Mutating a minibinder against an Oceanobacillus HPr protein

The starting design is a helical minibinder of 94 residues that lays its first and fourth helices against the target, an HPr family phosphocarrier protein from Oceanobacillus.

Target sequence: MDKIGSYKIKLNDNMHMKEVLKLHQIASNCSSNIYLYREQMIADTKNLPKLLSFFLTTSADQTFSMIIDGENAEKDHKEITSFLERDTINVLYEADYHINEDESIVI

Starting design: SSFFKRLIDRFGKSLQDMLERLFIELKVGSGDIDELKEKLRKFLKNADLDQSVDDFKKKLVNFLKDNGVSDKNIKIIEKRLDMFFEWMEEFLNQ

A model of the two together, with the target as the first chain:
Amino acid sequence: MDKIGSYKIKLNDNMHMKEVLKLHQIASNCSSNIYLYREQMIADTKNLPKLLSFFLTTSADQTFSMIIDGENAEKDHKEITSFLERDTINVLYEADYHINEDESIVI
Amino acid sequence: SSFFKRLIDRFGKSLQDMLERLFIELKVGSGDIDELKEKLRKFLKNADLDQSVDDFKKKLVNFLKDNGVSDKNIKIIEKRLDMFFEWMEEFLNQ
Repeated sequence: MDKIGSYKIKLNDNMHMKEVLKLHQIASNCSSNIYLYREQMIADTKNLPKLLSFFLTTSADQTFSMIIDGENAEKDHKEITSFLERDTINVLYEADYHINEDESIVI
Repeated sequence: SSFFKRLIDRFGKSLQDMLERLFIELKVGSGDIDELKEKLRKFLKNADLDQSVDDFKKKLVNFLKDNGVSDKNIKIIEKRLDMFFEWMEEFLNQ
């Protein structure tokens, strides 16, 4: 595992049930592990009960982080980035870095 | 039969987790958060599965009042509870 992605996300509106289920579906098909956190609350996006409660308690104008730990196939990466383009989601910034034996990485 | 029983059988852990997250976020209760969480677990474990959603909500509001949750925070929790039941009804009617 040599890649960690990060998105800082602000909700423009409350998430809807169909959106949460879509994110769960995308995450469940990914080889990476995708986590959401804000303050001291963490949700594994592959865990539907936790994902539901995360978004039921996260309202419009709140921010949270999405951490993508690991590599994804190009199709799955496109599904994640396409999901983040919906109107309910505003990506404030993103950061990616790779850790390899032969490289130095600046964040 | 009841819609409430079907909802709790499938989403009871989500409901419990949502309420516990709200306790932390709103800093609710007059005592230790862990004590309130344990009382919630007992309240949910003992809930009558044949009751209506409306009856459950009334009992939960009374539980929150009995444990020192302010009226302001109860109103916030009620809104999230309404969202929870709306989401679960939408899911179960697919």

From the binder's helix 1, Asp17 and Glu25 form salt bridges with target Lys50 and Arg38, while Phe11, Met18, Arg21 and Leu22 lie along the target helix bearing Leu52 to Thr57. Helix 4 brings Arg80, Met83, Phe84, Trp87, Met88 and Phe91 to a largely nonpolar surface around target Met17 and Leu56. Every structure and outcome here is computed, and none is measured. All mutations are in the binder, and the starting design is the first running best.

1. What do aspartate 17 to glutamine and tryptophan 87 to valine together do to complex formation? Result: It is predicted to be disfavoured. Glutamine lacks the charge that pairs Asp17 with target Lys50, and valine is much smaller than Trp87, which touches target His16, Met17, Val20, Leu52, Phe55 and Leu56. The mutant cannot be placed reliably on the target, and either loss could be responsible.

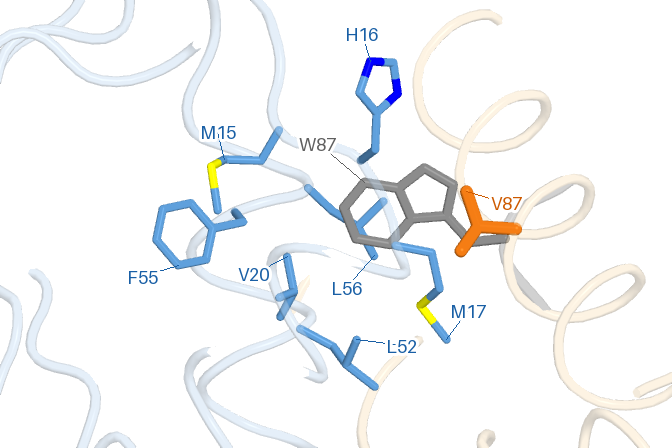
Tryptophan 87 (gray) to valine (orange), overlaid on the earlier pose, with target residues including Met17, Phe55 and Leu56 in blue. In every panel, a dashed line is a polar contact in that particular model; the text counts only contacts that most of the models share.

2. Do glutamate 25 to glutamine and tryptophan 87 to leucine make a better, worse or equivalent binder? Result: A far worse binder is predicted, with no dependable model of the complex. Neutral glutamine cannot keep the salt bridge to target Arg38, and leucine probably covers less nonpolar surface than tryptophan. The pair does not separate these effects.

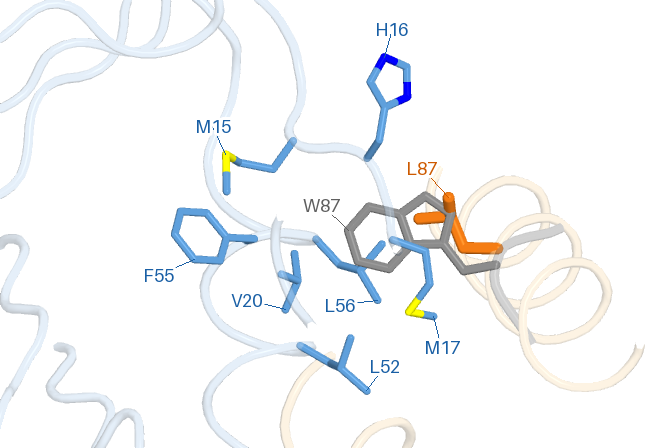
Tryptophan 87 to leucine, among target Met17, Val20, Leu52 and Phe55.

3. Does arginine 21 to leucine leave binding better or worse than in the running best? Result: Worse, by prediction. Arg21 rests against target Met41, Ser53, Phe54 and Thr57, and hydrogen bonds to Ser53 and the Ile42 backbone. Leucine may fit this partly polar spot poorly, though the mutant's placement is uncertain.

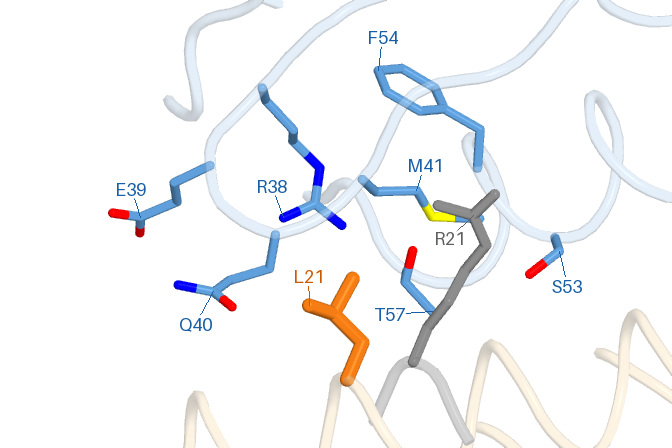
Arginine 21 to leucine, near target Met41, Ser53, Phe54 and Thr57.

4. How does complex formation respond to aspartate 17 to leucine with leucine 22 to valine? Result: It is predicted to be disfavoured, and no clear binding arrangement emerges. Leucine can make neither Asp17's salt bridge to target Lys50 nor its hydrogen bond to target Ser53. Valine may also fall short of target Thr57, which Leu22 reaches.

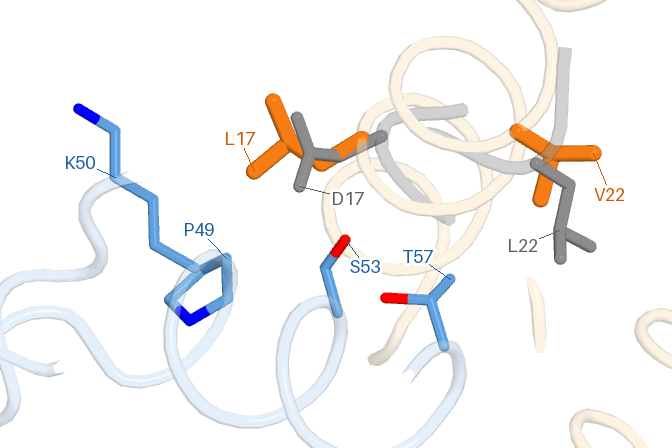
Aspartate 17 to leucine and leucine 22 to valine, with target Lys50, Ser53 and Thr57.

5. Is the binder better, worse or equivalent with arginine 21 to threonine? Result: About equivalent in predicted binding, so the starting design stays. Threonine keeps contact with target Met41 and Thr57. It gives up arginine's hydrogen bonds but also removes a positive charge near target Lys50, and these effects may cancel.

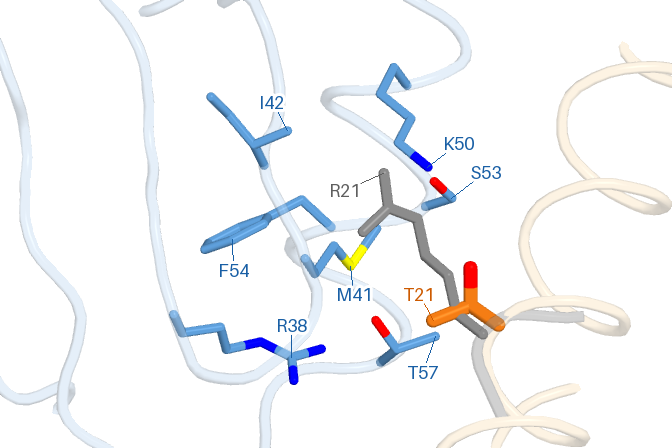
Arginine 21 to threonine, near target Met41, Lys50 and Thr57.

6. With lysine 13 to glutamate, is binding better or worse? Result: Better, as modelled, and this mutant becomes the running best. Lys13, on helix 1, has no lasting target contact, whereas Glu13 lies against target Pro49, and the binder's Ser14 gains a hydrogen bond to that proline's backbone. The charge reversal may also suit the neighbouring target Lys50. The gain comes despite binder Glu25 now sitting near the like-charged target Glu39.

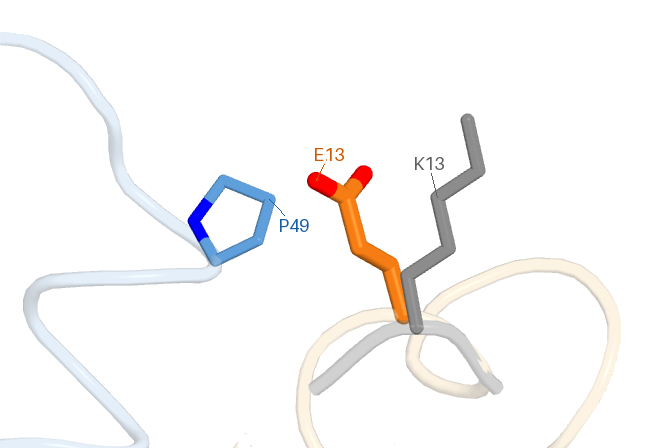
Lysine 13 to glutamate, beside target Pro49.

7. What happens to complex formation with serine 14 to tyrosine? Result: It is predicted to be strongly disfavoured. Ser14 sits close enough to hydrogen bond to the backbone of target Pro49, so a large aromatic ring probably has no room. The mutant finds no convincing position on the target.

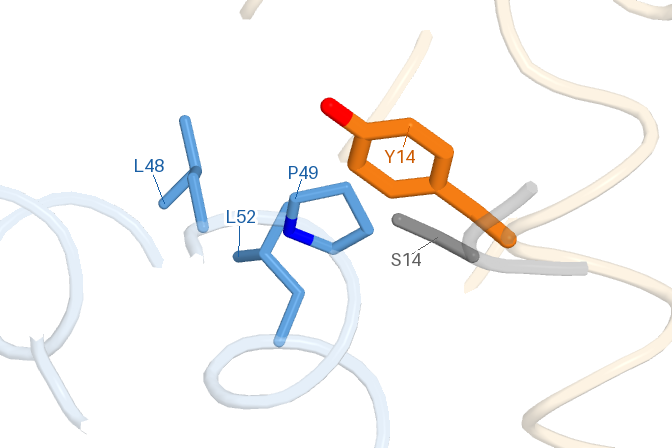
Serine 14 to tyrosine, by target Leu48, Pro49 and Leu52.

8. How would you rate tryptophan 87 to leucine with glutamine 94 to asparagine: better, worse or equivalent? Result: Far worse in predicted binding, with the complex left uncertain. Gln94, at the binder's tip, only grazes target Lys18, whereas Trp87 spans two target helices. Losing tryptophan is the likelier cause, though this pair cannot prove it.

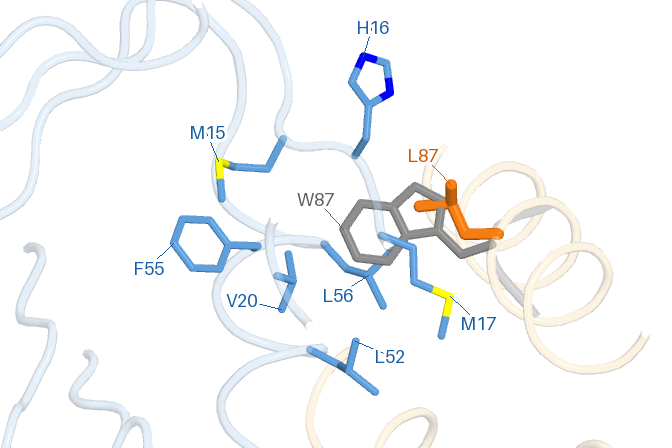
Tryptophan 87 to leucine, overlaid on the earlier pose near target Met17, Leu52 and Leu56.

9. Does arginine 21 to serine improve or weaken binding? Result: It weakens predicted binding greatly, leaving no trustworthy placement. Serine may be too small to keep the contacts with target Met41 and Thr57 that arginine and threonine share. Since leucine also does poorly, shape and polarity seem to matter alongside size.

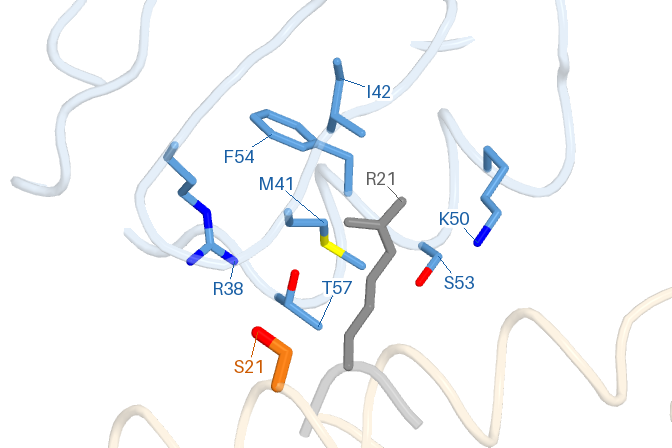
Arginine 21 to serine, near target Met41, Ser53 and Thr57.

10. What should phenylalanine 84 to tryptophan with tryptophan 87 to isoleucine do to complex formation? Result: It is predicted to be heavily disfavoured. Both original residues touch target Leu56, and a larger ring at 84 apparently cannot replace the one removed from 87. It might cause crowding itself, but the modelled complex is too uncertain to tell.

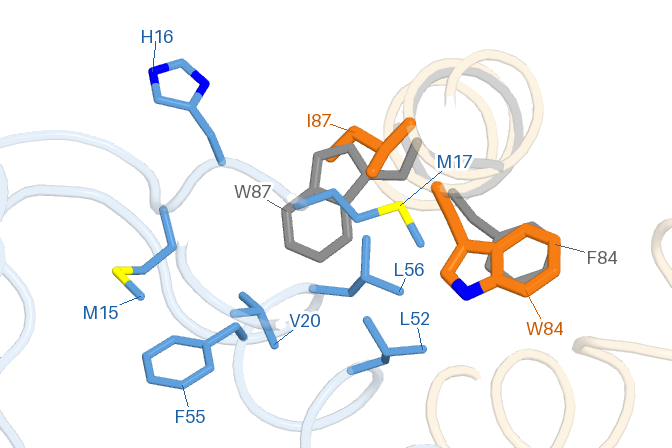
Phenylalanine 84 to tryptophan and tryptophan 87 to isoleucine, overlaid on the earlier pose by target Phe55 and Leu56.

11. Does tryptophan 87 to phenylalanine give a better, worse or equivalent binder? Result: A far worse one is predicted, with no well-defined complex. Here position 87 changes alone, and even another aromatic residue falls short. The surface between target Met17 and Leu56 appears to need tryptophan's broad double ring.

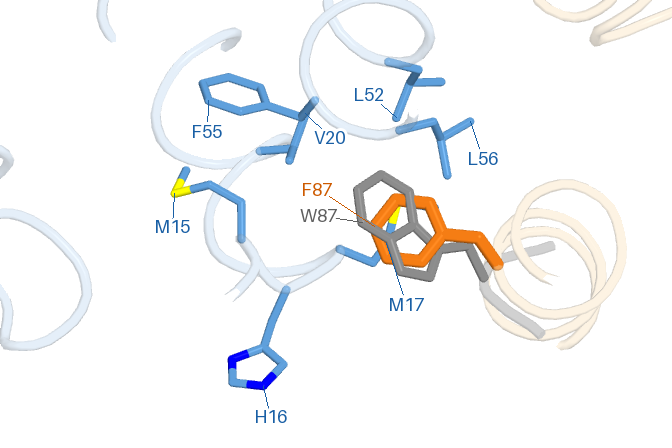
Tryptophan 87 to phenylalanine, among target His16, Met17, Phe55 and Leu56.

12. Is binding better or worse after arginine 80 to tryptophan? Result: Much worse, by prediction. Arg80 only brushes target Leu56 and Ser59 in the running best, so its contacts do not explain the drop. A rigid, bulky ring may obstruct this edge of the interface, but there is no reliable structure to check.

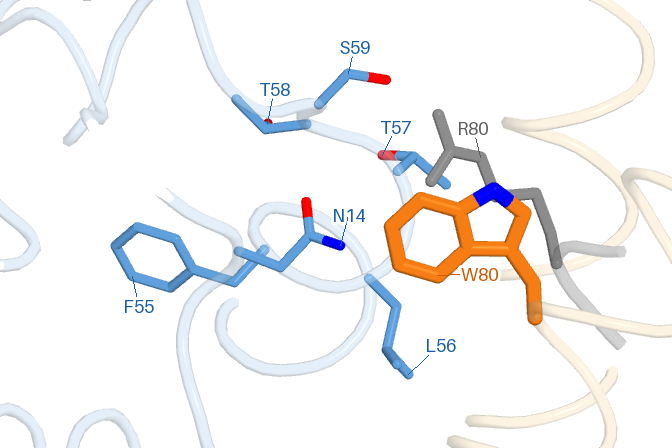
Arginine 80 to tryptophan, near target Leu56, Thr57 and Ser59.

13. How do arginine 80 to histidine and phenylalanine 91 to glutamate affect complex formation? Result: It is predicted to be about unaffected, and neither mutation is kept. His80 hydrogen bonds to the backbone of target Leu56. Glu91 retains Phe91's contact with target Met17 but not with Leu21, and binder Arg21 loses touch with target Met41. Gain and losses may balance.

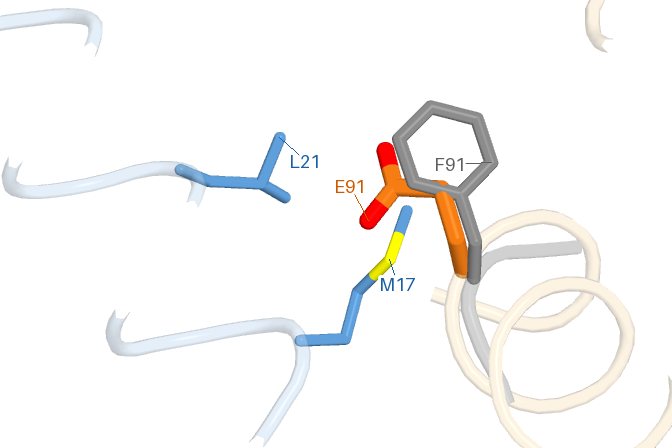
Phenylalanine 91 to glutamate, with target Met17 and Leu21.

14. Is methionine 88 to leucine better, worse or equivalent? Result: A far worse binder is predicted. Met88 leans on target Met17, whereas leucine only skims target Met17 and Leu52. Helix 1 contacts shift too: Ser14 settles against target Pro49, and Glu25 leaves target Met41 and Glu39. Branched leucine may alter how the binder sits, though these modest changes hardly explain so large a drop.

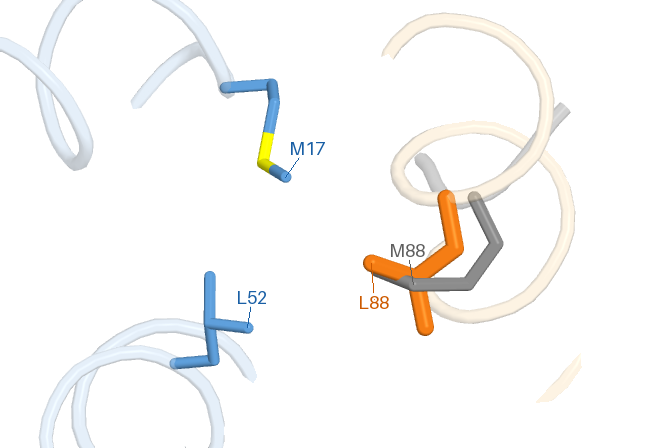
Methionine 88 to leucine, beside target Met17 and Leu52.

15. Do serine 14 to alanine and methionine 88 to glycine leave binding better or worse? Result: Better, as computed, and both join Glu13 in the running best. Ala14 trades serine's hydrogen bond for nonpolar contact with target Pro49 and Leu52, while Gly88 has no steady target contact. Alanine is a plausible source of the gain, but neither mutation is tested alone. Met88's contact with target Met17 seems dispensable here, so leucine's problem may be its shape.

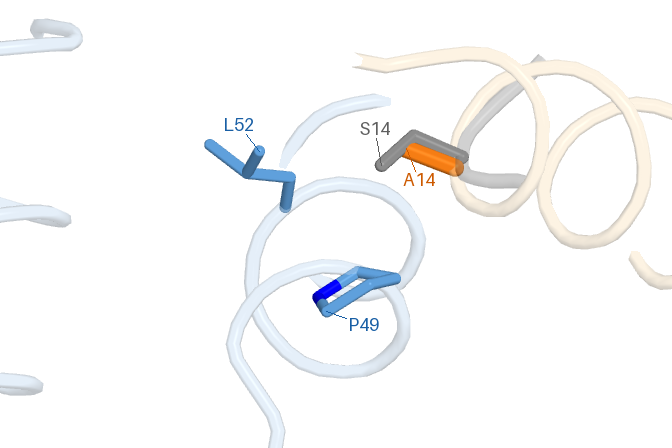
Serine 14 to alanine, with target Pro49 and Leu52.

16. What does aspartate 17 to glutamine, on its own, do to complex formation? Result: It is predicted to be strongly disfavoured. Gln17 still hydrogen bonds to target Ser53, but loses the salt bridge with target Lys50 and the close packing against both. The negative charge, perhaps with aspartate's compact fit, appears to be what counts.

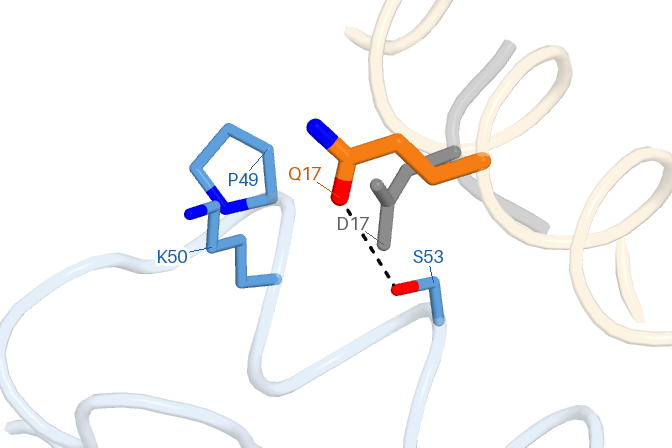
Aspartate 17 to glutamine, near target Pro49, Lys50 and Ser53.

17. Do phenylalanine 11 to leucine and lysine 42 to glutamate make a better, worse or equivalent binder? Result: A better binder is predicted, and both are kept. Phe11 contacts target Met17 and Leu52, while Leu11 just grazes Leu52, and binder Phe91 now reaches target Leu48. Position 42, on helix 2, makes no lasting target contact either way. A smaller residue at 11 may let helix 4 settle, but the contacts do not establish which mutation helps.

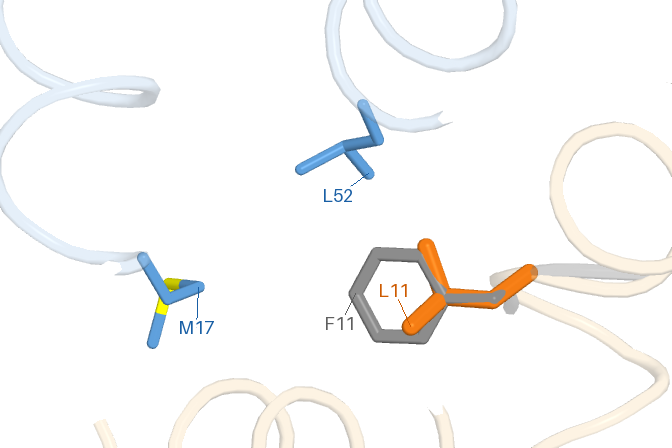
Phenylalanine 11 to leucine, by target Met17 and Leu52.

The overall best design carries Leu11, Glu13, Ala14, Glu42 and Gly88. It is predicted to bind far better than the start, and its interface is modelled with confidence.

Final design: SSFFKRLIDRLGEALQDMLERLFIELKVGSGDIDELKEKLREFLKNADLDQSVDDFKKKLVNFLKDNGVSDKNIKIIEKRLDMFFEWGEEFLNQ

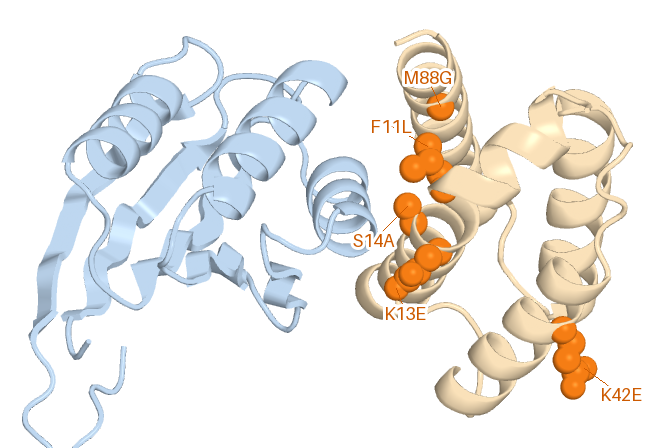
The final complex, with the target pale blue, the binder pale orange and side chains that differ from the start as orange spheres.

So what does this target want from a binder? On helix 4, the predictions favour tryptophan at 87, covering the patch around target Met17, Val20, Leu52, Phe55 and Leu56; every mutant lacking it fares worse. Binder Met18, Met83 and Phe84 add nonpolar contact with target Leu56, and Phe91 extends the coverage to target Leu21 and Leu48.

On helix 1, they favour aspartate at 17 opposite target Lys50, glutamate at 13 and a small residue at 14 beside target Pro49, and arginine or threonine at 21 against target Met41 and Thr57. Binder Leu22 meets target Thr57 and binder Glu25 pairs with target Arg38, although neither is tested alone. The predictions argue against shrinking position 87, neutralising 17, placing large rings at 14 or 80, using leucine or serine at 21, or putting leucine at 88.